# Substitutions in an antibody against a DUF4248 protein

The target is a DUF4248 domain-containing protein from Bacteroidales, and the sequence shown may be one domain of it. The site spans helices and loops and mixes charged, polar and hydrophobic side chains.

Target sequence: MKNVIFKTRAYGWQELAILYAPDLTPESAAKRLTAWVNVNPALPQALKVVGWRKGQRVLTPLQVKTIVDYIGEP

Starting antibody variable domains: VH: QVQLVQSGAEVKKPGSSVKVSCKASGYIFILYGIHWVRQAPGQGLEWMGIIDLLDGKAYYNQRFKGRVTITADESTSTAYMELSSLRSEDTAVYYCARKAFPGGALDYWGQGTLVTVSS VL: DIVMTQTPLSLSVTPGQPASISCRSSQSLLLEEGIYALHWYLQKPGQSPQLLIYKASRRASGVPDRFSGSGSGTDFTLKISRVEAEDVGVYYCMQNLHNSSTFGQGTKLEIK

Folding the sequences together gives this model.
Amino acid sequence: MKNVIFKTRAYGWQELAILYAPDLTPESAAKRLTAWVNVNPALPQALKVVGWRKGQRVLTPLQVKTIVDYIGEP
Amino acid sequence: QVQLVQSGAEVKKPGSSVKVSCKASGYIFILYGIHWVRQAPGQGLEWMGIIDLLDGKAYYNQRFKGRVTITADESTSTAYMELSSLRSEDTAVYYCARKAFPGGALDYWGQGTLVTVSS
Amino acid sequence: DIVMTQTPLSLSVTPGQPASISCRSSQSLLLEEGIYALHWYLQKPGQSPQLLIYKASRRASGVPDRFSGSGSGTDFTLKISRVEAEDVGVYYCMQNLHNSSTFGQGTKLEIK
């Protein structure tokens, strides 16, 4: 079995968002990712534990992994 | 349970307009995009456009040259597609479909709306 | 626009035999390593399309494991390991890159 696992590296917020929504503009994709993060009350708290701050434009690999663990791979 | 229920069939004359509705239920409407896809008799699927409900922006297949307007009413969880300056070649079944966020594909489709354009 | 080309356009298969459908794009559909903006749908006779495979290789919920997707860059394949009567219909690939989407022409699968 050959699966390519999504590699958790640092991403810009817009950069990650367009992987989830490649048919939107970067601005629209970013807004959608923000909405999906906020609709899950546990996810903003989990991101805070790993050092994320609201409005952060660049995510650490751990913050990216945290998002992926909650909403799924792009 | 996710459902997309479309308005009924329409018969239109060339040069007129049609507006097809797509009522969504079973999920949080603004968290997903809505695509419109049509299929002429005996033909394949043709993408028409998408609306992103968070910012109200729509993106269109340029083949329609501004004849398509896609809108939504958040208060009724309903998306709309309006096609103007109808021609006989616009006779088709029109589908709405929900775009999955984490998956990106069209995971739920409406039942389709037949629009017949004849003189 | 990104052009999506399917081959064959029509396929007649004896039940229990494998089937393979190719989809080629005019541009790379790569988003990130291992992530492609390529999806497969099945439209059974008289029905709306239904999602089969997304992101080139991921089966949608409820899709039997006899269906698999593979490929990269511009070349993608849908395989059915053993065709069953319920698999008849038209198969479409779709790309959703760069603020637009395009379907392939469709491949009609019939039972011999």
């Amino acid at each position: 079995m050959k699966n390519v696992i999504f590699k958790t590296r640092a991403y810009g917020w817009q950069e990650l968002a367009i992987l989830y929504a490649p048919d939107l503009t970067p601005e629209s994709a970013a807004k959608r990712l923000t909405a999906w993060v906020n609709v899950n009350p546990a996810l903003p708290q989990a991101l805070k534990v790993v050092g994320w701050r609201k409005g952060q434009r660049v995510l650490t690999p751990l913050q990216v992994k945290t998002i992926v663990d909650y909403i799924g791979e792009p | 349970q996710v459902q997309l229920v479309q308005s009924g069939a329409e018969v239109k004359k060339p040069g007129s307009s049609v507006k097809v509705s797509c009522k969504a239920s079973g999920y949080i409407f603004i968290l997903y995009g809505i695509h419109w896809v049509r299929q002429a008799p005996g033909q394949g699927l043709e993408w028409m456009g998408i609306i992103d409900l968070l910012d109200g922006k729509a993106y269109y297949n340029q083949r329609f040259k501004g004849r398509v307007t896609i809108t939504a009413d958040e208060s009724t969880s309903t998306a709309y597609m309006e096609l103007s300056s109808l021609r006989s070649e616009d006779t088709a079944v029109y589908y709405c479909a929900r775009k999955a966020f984490p998956g990106g594909a069209l995971d739920y489709w409406g039942q389709g709306t037949l629009v017949t354009v004849s003189s | 626009d990104i052009v999506m080309t399917q081959t064959p356009l029509s396929l007649s298969v004896t039940p229990g035999q494998p089937a393979s459908i190719s989809c080629r794009s005019s541009q790379s559909l790569l988003l990130e390593e291992g992530i492609y903006a390529l999806h497969w749908y099945l439209q059974k006779p008289g029905q709306s399309p239904q999602l089969l495979i997304y992101k080139a290789s991921r089966r949608a919920s409820g899709v039997p494991d006899r269906f698999s997707g593979s490929g990269s860059g511009t070349d993608f394949t849908l395989k059915i390991s053993r065709v069953e009567a319920e698999d008849v219909g038209v198969y479409y690939c779709m790309q959703n890159l760069h603020n637009s989407s395009t379907f392939g022409q469709g491949t009609k699968l019939e039972i011999k």

All structures and binding outcomes here come from computation rather than measurement. Residues are numbered sequentially along each chain, without an antibody numbering scheme. Each round modifies the best design so far, called the incumbent, and is judged against it.

## Round 1: light-chain I35F/L97M

Light-chain I35 rests against target F6, while light-chain L97 only grazes target P22. Should I35F/L97M be made, recognition of the target is predicted to deteriorate, so the starting design stays.

The phenylalanine reaches target V4 as well as F6, but light-chain E32 loses its hold on target Y11, and light-chain E33 its salt bridge to target K7. The larger ring may disturb its loop, although the two substitutions cannot be separated.

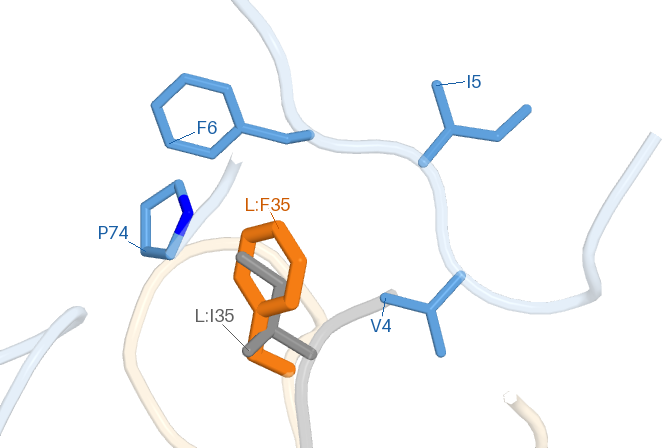
Light-chain I35F near target V4 and F6, with the old side chain gray, the new one orange and target residues blue. Throughout, dashed lines are the polar contacts of just the one model drawn; some don't hold up in repeat predictions, and the text doesn't count them.

## Round 2: heavy-chain G56D and light-chain N99T

Heavy-chain G56 has no stable target contact, and light-chain N99 hydrogen-bonds to the backbone of target D23. What is modeled here is G56D/N99T, and it appears to enhance binding. Both are carried forward.

The threonine trades that hydrogen bond for packing against target L24, which suits its methyl group. The aspartate makes no lasting contact, but neighboring heavy-chain D55 gains a salt bridge to target K31. Either substitution could be responsible.

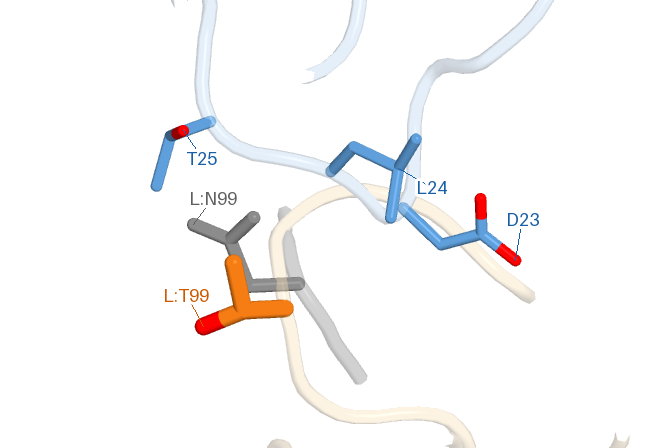
Light-chain N99T beside target D23, L24 and T25.

## Round 3: heavy-chain L54Q/D55E

Heavy-chain L54 lies against target R32 and A35, while heavy-chain D55 bonds with target S28 and K31. The L54Q/D55E variant is predicted to bind less avidly than the incumbent and is set aside.

Glutamate preserves the aspartate's interactions, but glutamine only skims the helix. Lost hydrophobic packing is a plausible cause, though the longer acid may also contribute.

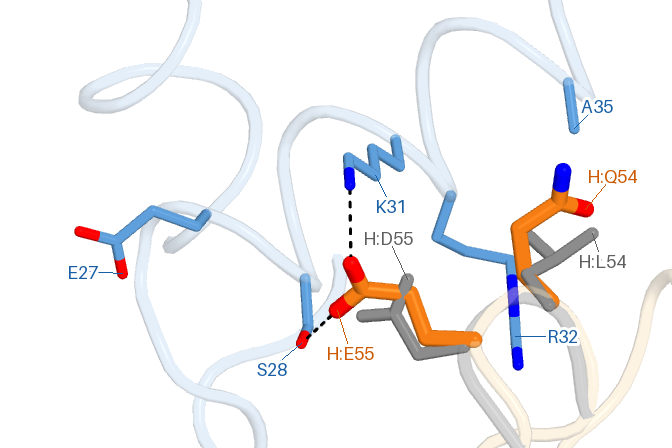
Heavy-chain L54Q/D55E with target S28, K31, R32 and A35.

## Round 4: heavy-chain F101M

Heavy-chain F101, in CDR-H3, nestles among target Y20, R32, L33, W36 and I71. For the F101M variant, the predicted affinity declines, and phenylalanine stays.

Methionine retains only target Y20 and W36. A slender, flexible chain probably fills this largely hydrophobic pocket less completely than a broad ring.

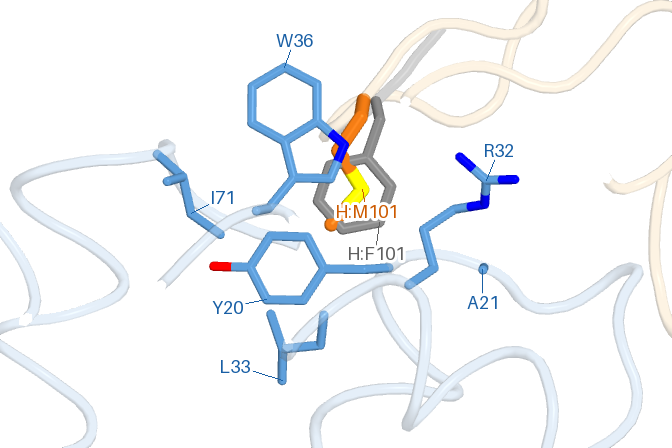
Heavy-chain F101M among target Y20, R32, L33, W36 and I71.

## Round 5: light-chain E32W

Light-chain E32, in CDR-L1, forms a salt bridge with target R9, hydrogen-bonds to target Y11, and lies against that tyrosine and target L19. E32W can be called a heavy loser for predicted binding and is discarded.

Tryptophan contacts target I5, F6, Y11 and L19, but makes neither polar bond, and light-chain I35 loses target F6. Added hydrophobic surface apparently cannot replace a well-placed carboxylate.

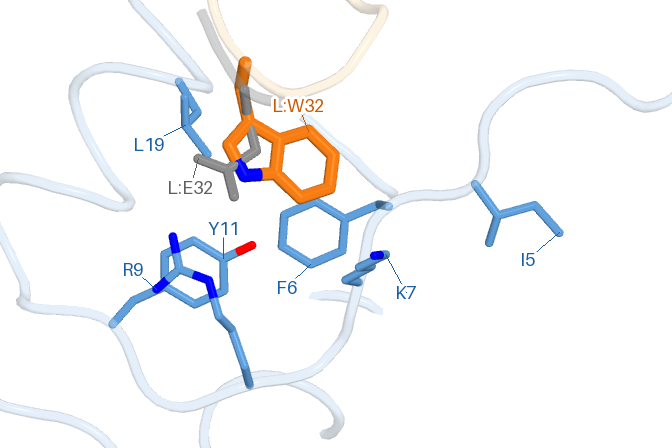
Light-chain E32W with target F6, R9, Y11 and L19.

## Round 6: heavy-chain D55W/Y59N

Heavy-chain D55 pairs with target K31, heavy-chain Y59 leans on target T25, and both hydrogen-bond to target S28. The computed verdict on D55W/Y59N is that it seems to hurt binding, so the incumbent stands.

Tryptophan spreads over target E27, S28 and K31 without the polar bonds, while asparagine merely brushes target D23. Losing the charge pair, the tyrosine's reach, or both could explain the decline.

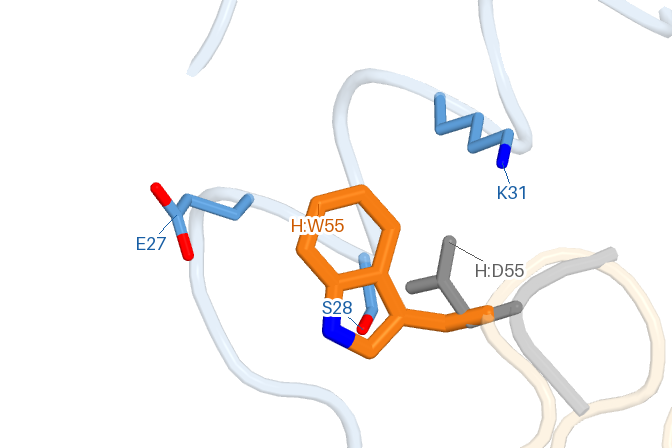
Heavy-chain D55W beside target E27, S28 and K31.

## Round 7: heavy-chain D52Y/L54Q

Heavy-chain D52 touches target L24 and forms a salt bridge with target R32, which heavy-chain L54 also contacts. Should D52Y/L54Q be made, recognition is expected to deteriorate sharply. Neither is kept.

The variant cannot be placed reliably on the target, so its contacts are unknown. Removing the arginine's charge partner along with a hydrophobic neighbor may undermine the fit of CDR-H2.

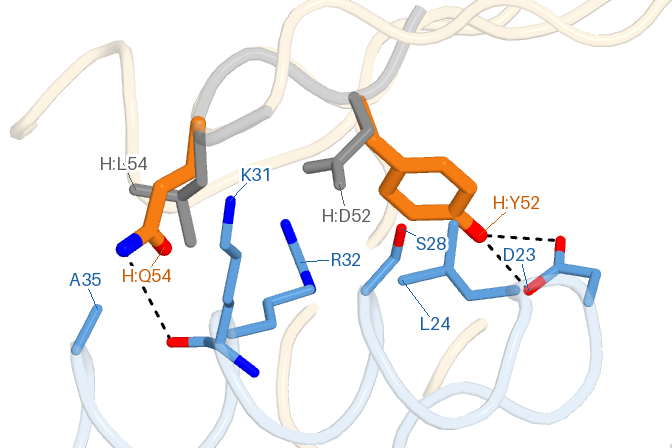
Heavy-chain D52Y/L54Q with target L24, R32 and A35.

## Round 8: heavy-chain L31V

Heavy-chain L31, in CDR-H1, makes backbone hydrogen bonds to target R32 and W36 and covers target A35, W36 and V39. When L31V is modeled, it appears to impair binding severely, and leucine stays.

The backbone bonds survive, but the packing disappears, even though heavy-chain I28 picks up target V39. Valine, one carbon shorter and branched nearer the backbone, probably cannot reach the helix. A conservative substitution can thus be costly.

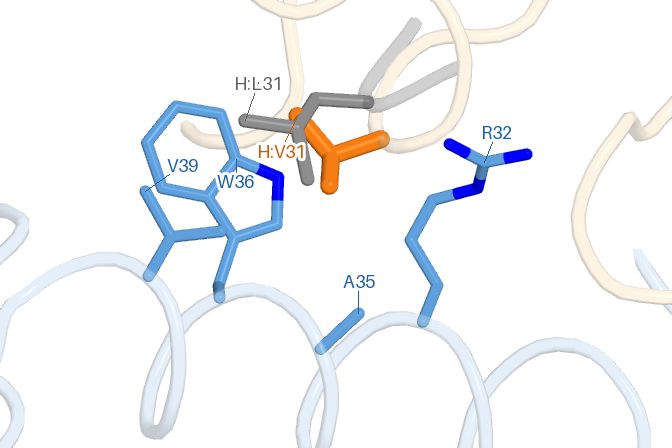
Heavy-chain L31V with target R32, A35, W36 and V39.

## Round 9: heavy-chain K99R/G104A

Heavy-chain K99 forms a salt bridge with target D23, and heavy-chain G104 scarcely meets target Y20. The K99R/G104A variant is predicted to bind more avidly than the incumbent and replaces it.

Arginine keeps the salt bridge and adds contact with target A21, despite approaching the like charge of target R32. Alanine settles against target P22. The pair plausibly fits this target loop more snugly, though neither earns credit alone.

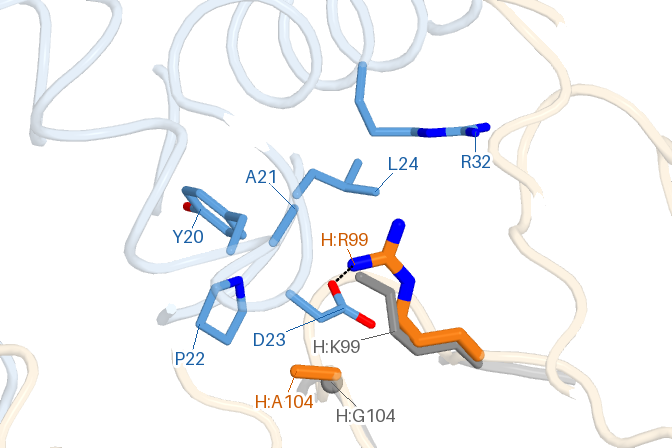
Heavy-chain K99R/G104A with target A21, P22, D23 and R32.

## Round 10: light-chain E32M/K55F

Light-chain E32 still bonds with target R9 and Y11, although it lies near the like charge of target E15. Light-chain K55 hydrogen-bonds to the target backbone at L19 and P74. For E32M/K55F, the computed affinity declines steeply, and the incumbent remains.

Methionine contacts target Y11, E15, I18 and L19, and phenylalanine rests on target P74. The polar bonds from both positions vanish, which probably outweighs any relief of repulsion.

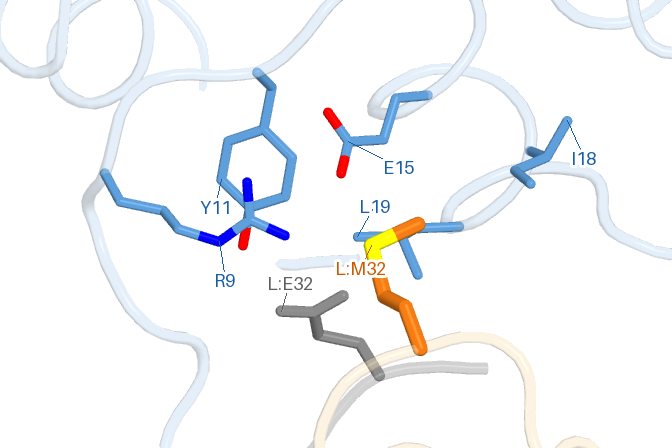
Light-chain E32M with target R9, Y11, E15, I18 and L19.

## Round 11: heavy-chain Y32E and light-chain I35Y

Heavy-chain Y32 lies against target W36, and light-chain I35 against target F6 and P74. Y32E/I35Y counts as a loser for predicted binding and is dropped.

Glutamate hardly reaches target W36, while the new tyrosine keeps target F6 and exchanges P74 for V4. Lost aromatic packing may be the main cost, and a new salt bridge between light-chain R58 and target E73 does not rescue the pair.

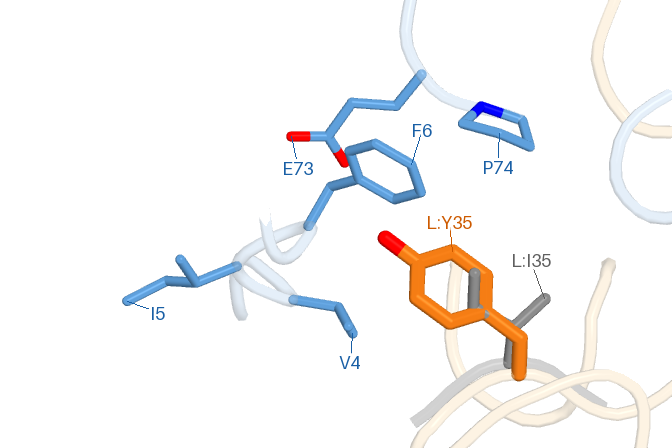
Light-chain I35Y near target V4, F6, E73 and P74.

## Round 12: heavy-chain L54D and light-chain A37L

Heavy-chain L54 contacts target R32 and A35, and light-chain A37 abuts target P22. The modeled verdict on L54D/A37L is that it seems to hurt binding greatly. Neither is retained.

No dependable arrangement of the complex emerges, so contacts cannot explain the result. Aspartate may forfeit hydrophobic packing, and the new leucine may crowd the proline.

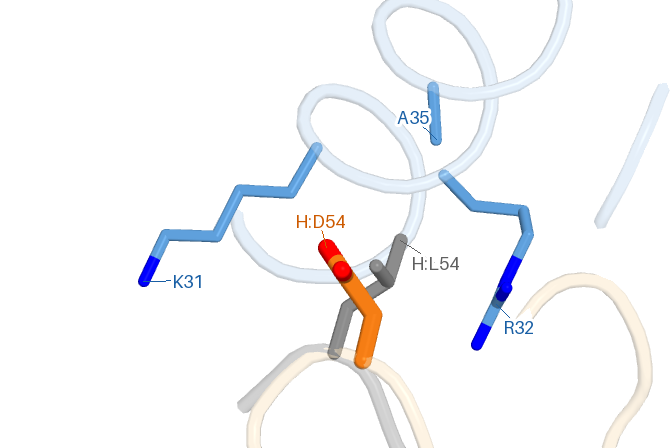
Heavy-chain L54D with target K31, R32 and A35.

## Round 13: heavy-chain Y32I and light-chain L97V

Heavy-chain Y32 touches target W36, while light-chain L97 has only marginal contact with target P22. Should Y32I/L97V be made, recognition is predicted to deteriorate, so the incumbent stays.

Both replacements keep those contacts, leaving the cause unclear. Heavy-chain F101 loses target L33, and light-chain E32 its hydrogen bond to target Y11, which suggests a subtle shift in fit.

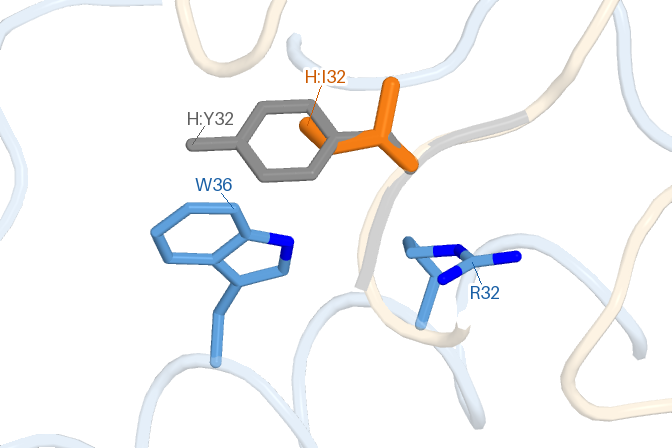
Heavy-chain Y32I beside target R32 and W36.

## Round 14: heavy-chain G33V

Heavy-chain G33, in CDR-H1, makes only glancing contact with target R32. What is modeled in this case is G33V, and it appears to enhance binding. The variant becomes the incumbent.

Valine fits against target L24 and R32, and nearby heavy-chain H35 gains packing with target D23. The added side chain probably fills space that glycine leaves empty, without sacrificing an existing interaction.

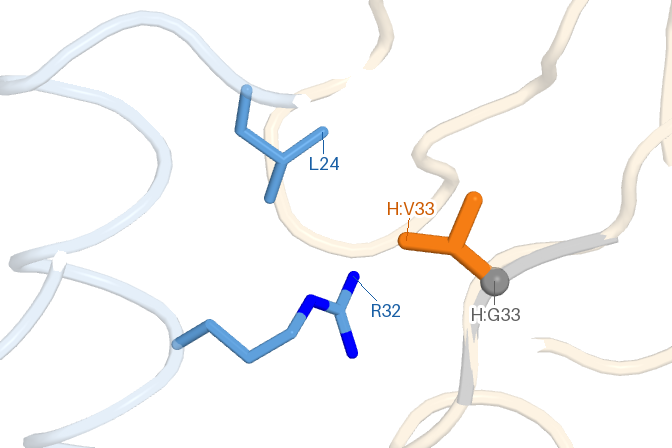
Heavy-chain G33V with target L24 and R32.

## Round 15: light-chain S57V

Light-chain S57, in CDR-L2, has no persistent target contact. The S57V variant is expected to bind about as well as the incumbent, which stays in place.

Valine also fails to engage the target, and light-chain I35 loses target P74 without evident cost. The position seems too peripheral for this substitution to matter.

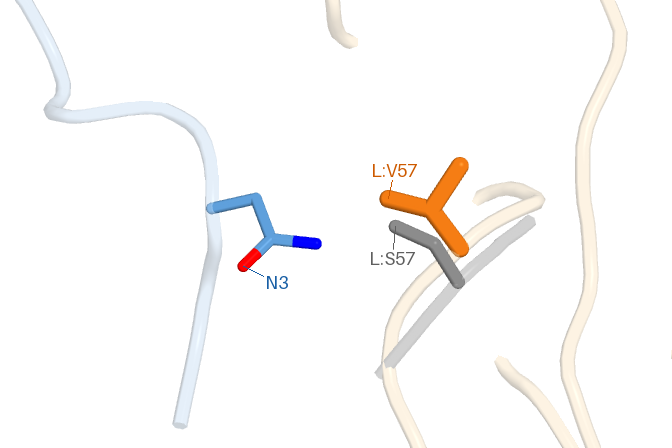
Light-chain S57V with target N3.

## Round 16: heavy-chain H35R and light-chain H98F

Heavy-chain H35 touches and hydrogen-bonds to target D23, while light-chain H98 pairs backbone to backbone with target P22. For H35R/H98F, the predicted affinity declines, and both histidines stay.

Arginine gains a salt bridge to target D23, but phenylalanine only grazes that loop, and the backbone bonds from light-chain positions 96 and 98 are lost. Larger side chains may unseat the loop, whose aspartate already has a charge partner in heavy-chain R99.

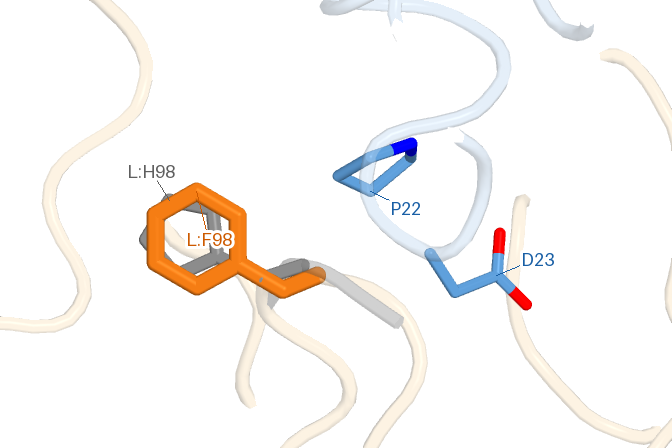
Light-chain H98F beside target P22 and D23.

## Round 17: heavy-chain L54Q/D55V

Heavy-chain L54 lies along target K31, R32 and A35, and heavy-chain D55 bonds with target S28 and K31. L54Q/D55V rates as a loser for predicted binding by a wide margin and is rejected.

Its placement is too uncertain to assign contacts. Round 3 combines the same glutamine with a retained acid and suffers less, which suggests that the negative charge at heavy-chain position 55 matters.

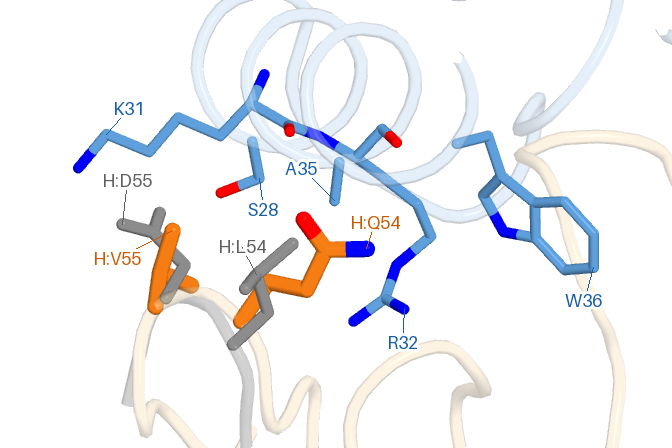
Heavy-chain L54Q/D55V, superimposed on the incumbent's pose, with target S28, K31, R32 and A35.

## The design with heavy-chain G33V/G56D/K99R/G104A and light-chain N99T

The best design is the incumbent from round 14, which also carries the substitutions of rounds 2 and 9. It is predicted to bind far better than the starting antibody, and its interface is modeled with confidence.

Final sequences: VH: QVQLVQSGAEVKKPGSSVKVSCKASGYIFILYVIHWVRQAPGQGLEWMGIIDLLDDKAYYNQRFKGRVTITADESTSTAYMELSSLRSEDTAVYYCARRAFPGAALDYWGQGTLVTVSS VL: DIVMTQTPLSLSVTPGQPASISCRSSQSLLLEEGIYALHWYLQKPGQSPQLLIYKASRRASGVPDRFSGSGSGTDFTLKISRVEAEDVGVYYCMQNLHTSSTFGQGTKLEIK

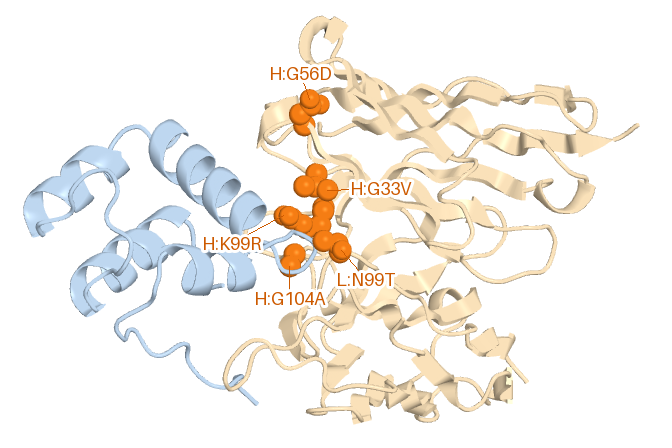
The whole final complex, with the target pale blue, the antibody pale orange and side chains that differ from the start as orange spheres.

## What this target wants from a binder

Around the target helix bearing R32 and W36, the predictions favor hydrophobic side chains with enough reach: leucine at heavy-chain 31 and phenylalanine at heavy-chain 101. Paired substitutions also point to heavy-chain Y32 and L54. Acids are favored opposite the target's basic residues, with light-chain E32 facing target R9 and, less directly tested, heavy-chain D52 and D55 facing target R32 and K31.

Around the target loop from A21 to L24, the predictions favor modest additions of packing. Heavy-chain V33 is favored on its own, while heavy-chain R99 and A104 and light-chain T99 belong to favorable pairs. The preferred arrangement keeps a positive charge against target D23 and preserves the light-chain backbone bonds to this loop.

The predictions disfavor trading salt bridges for hydrophobic bulk, trimming well-seated hydrophobic residues or making them polar, and probably enlarging light-chain I35 to an aromatic ring. They favor filling small gaps while leaving the established charge pairs intact.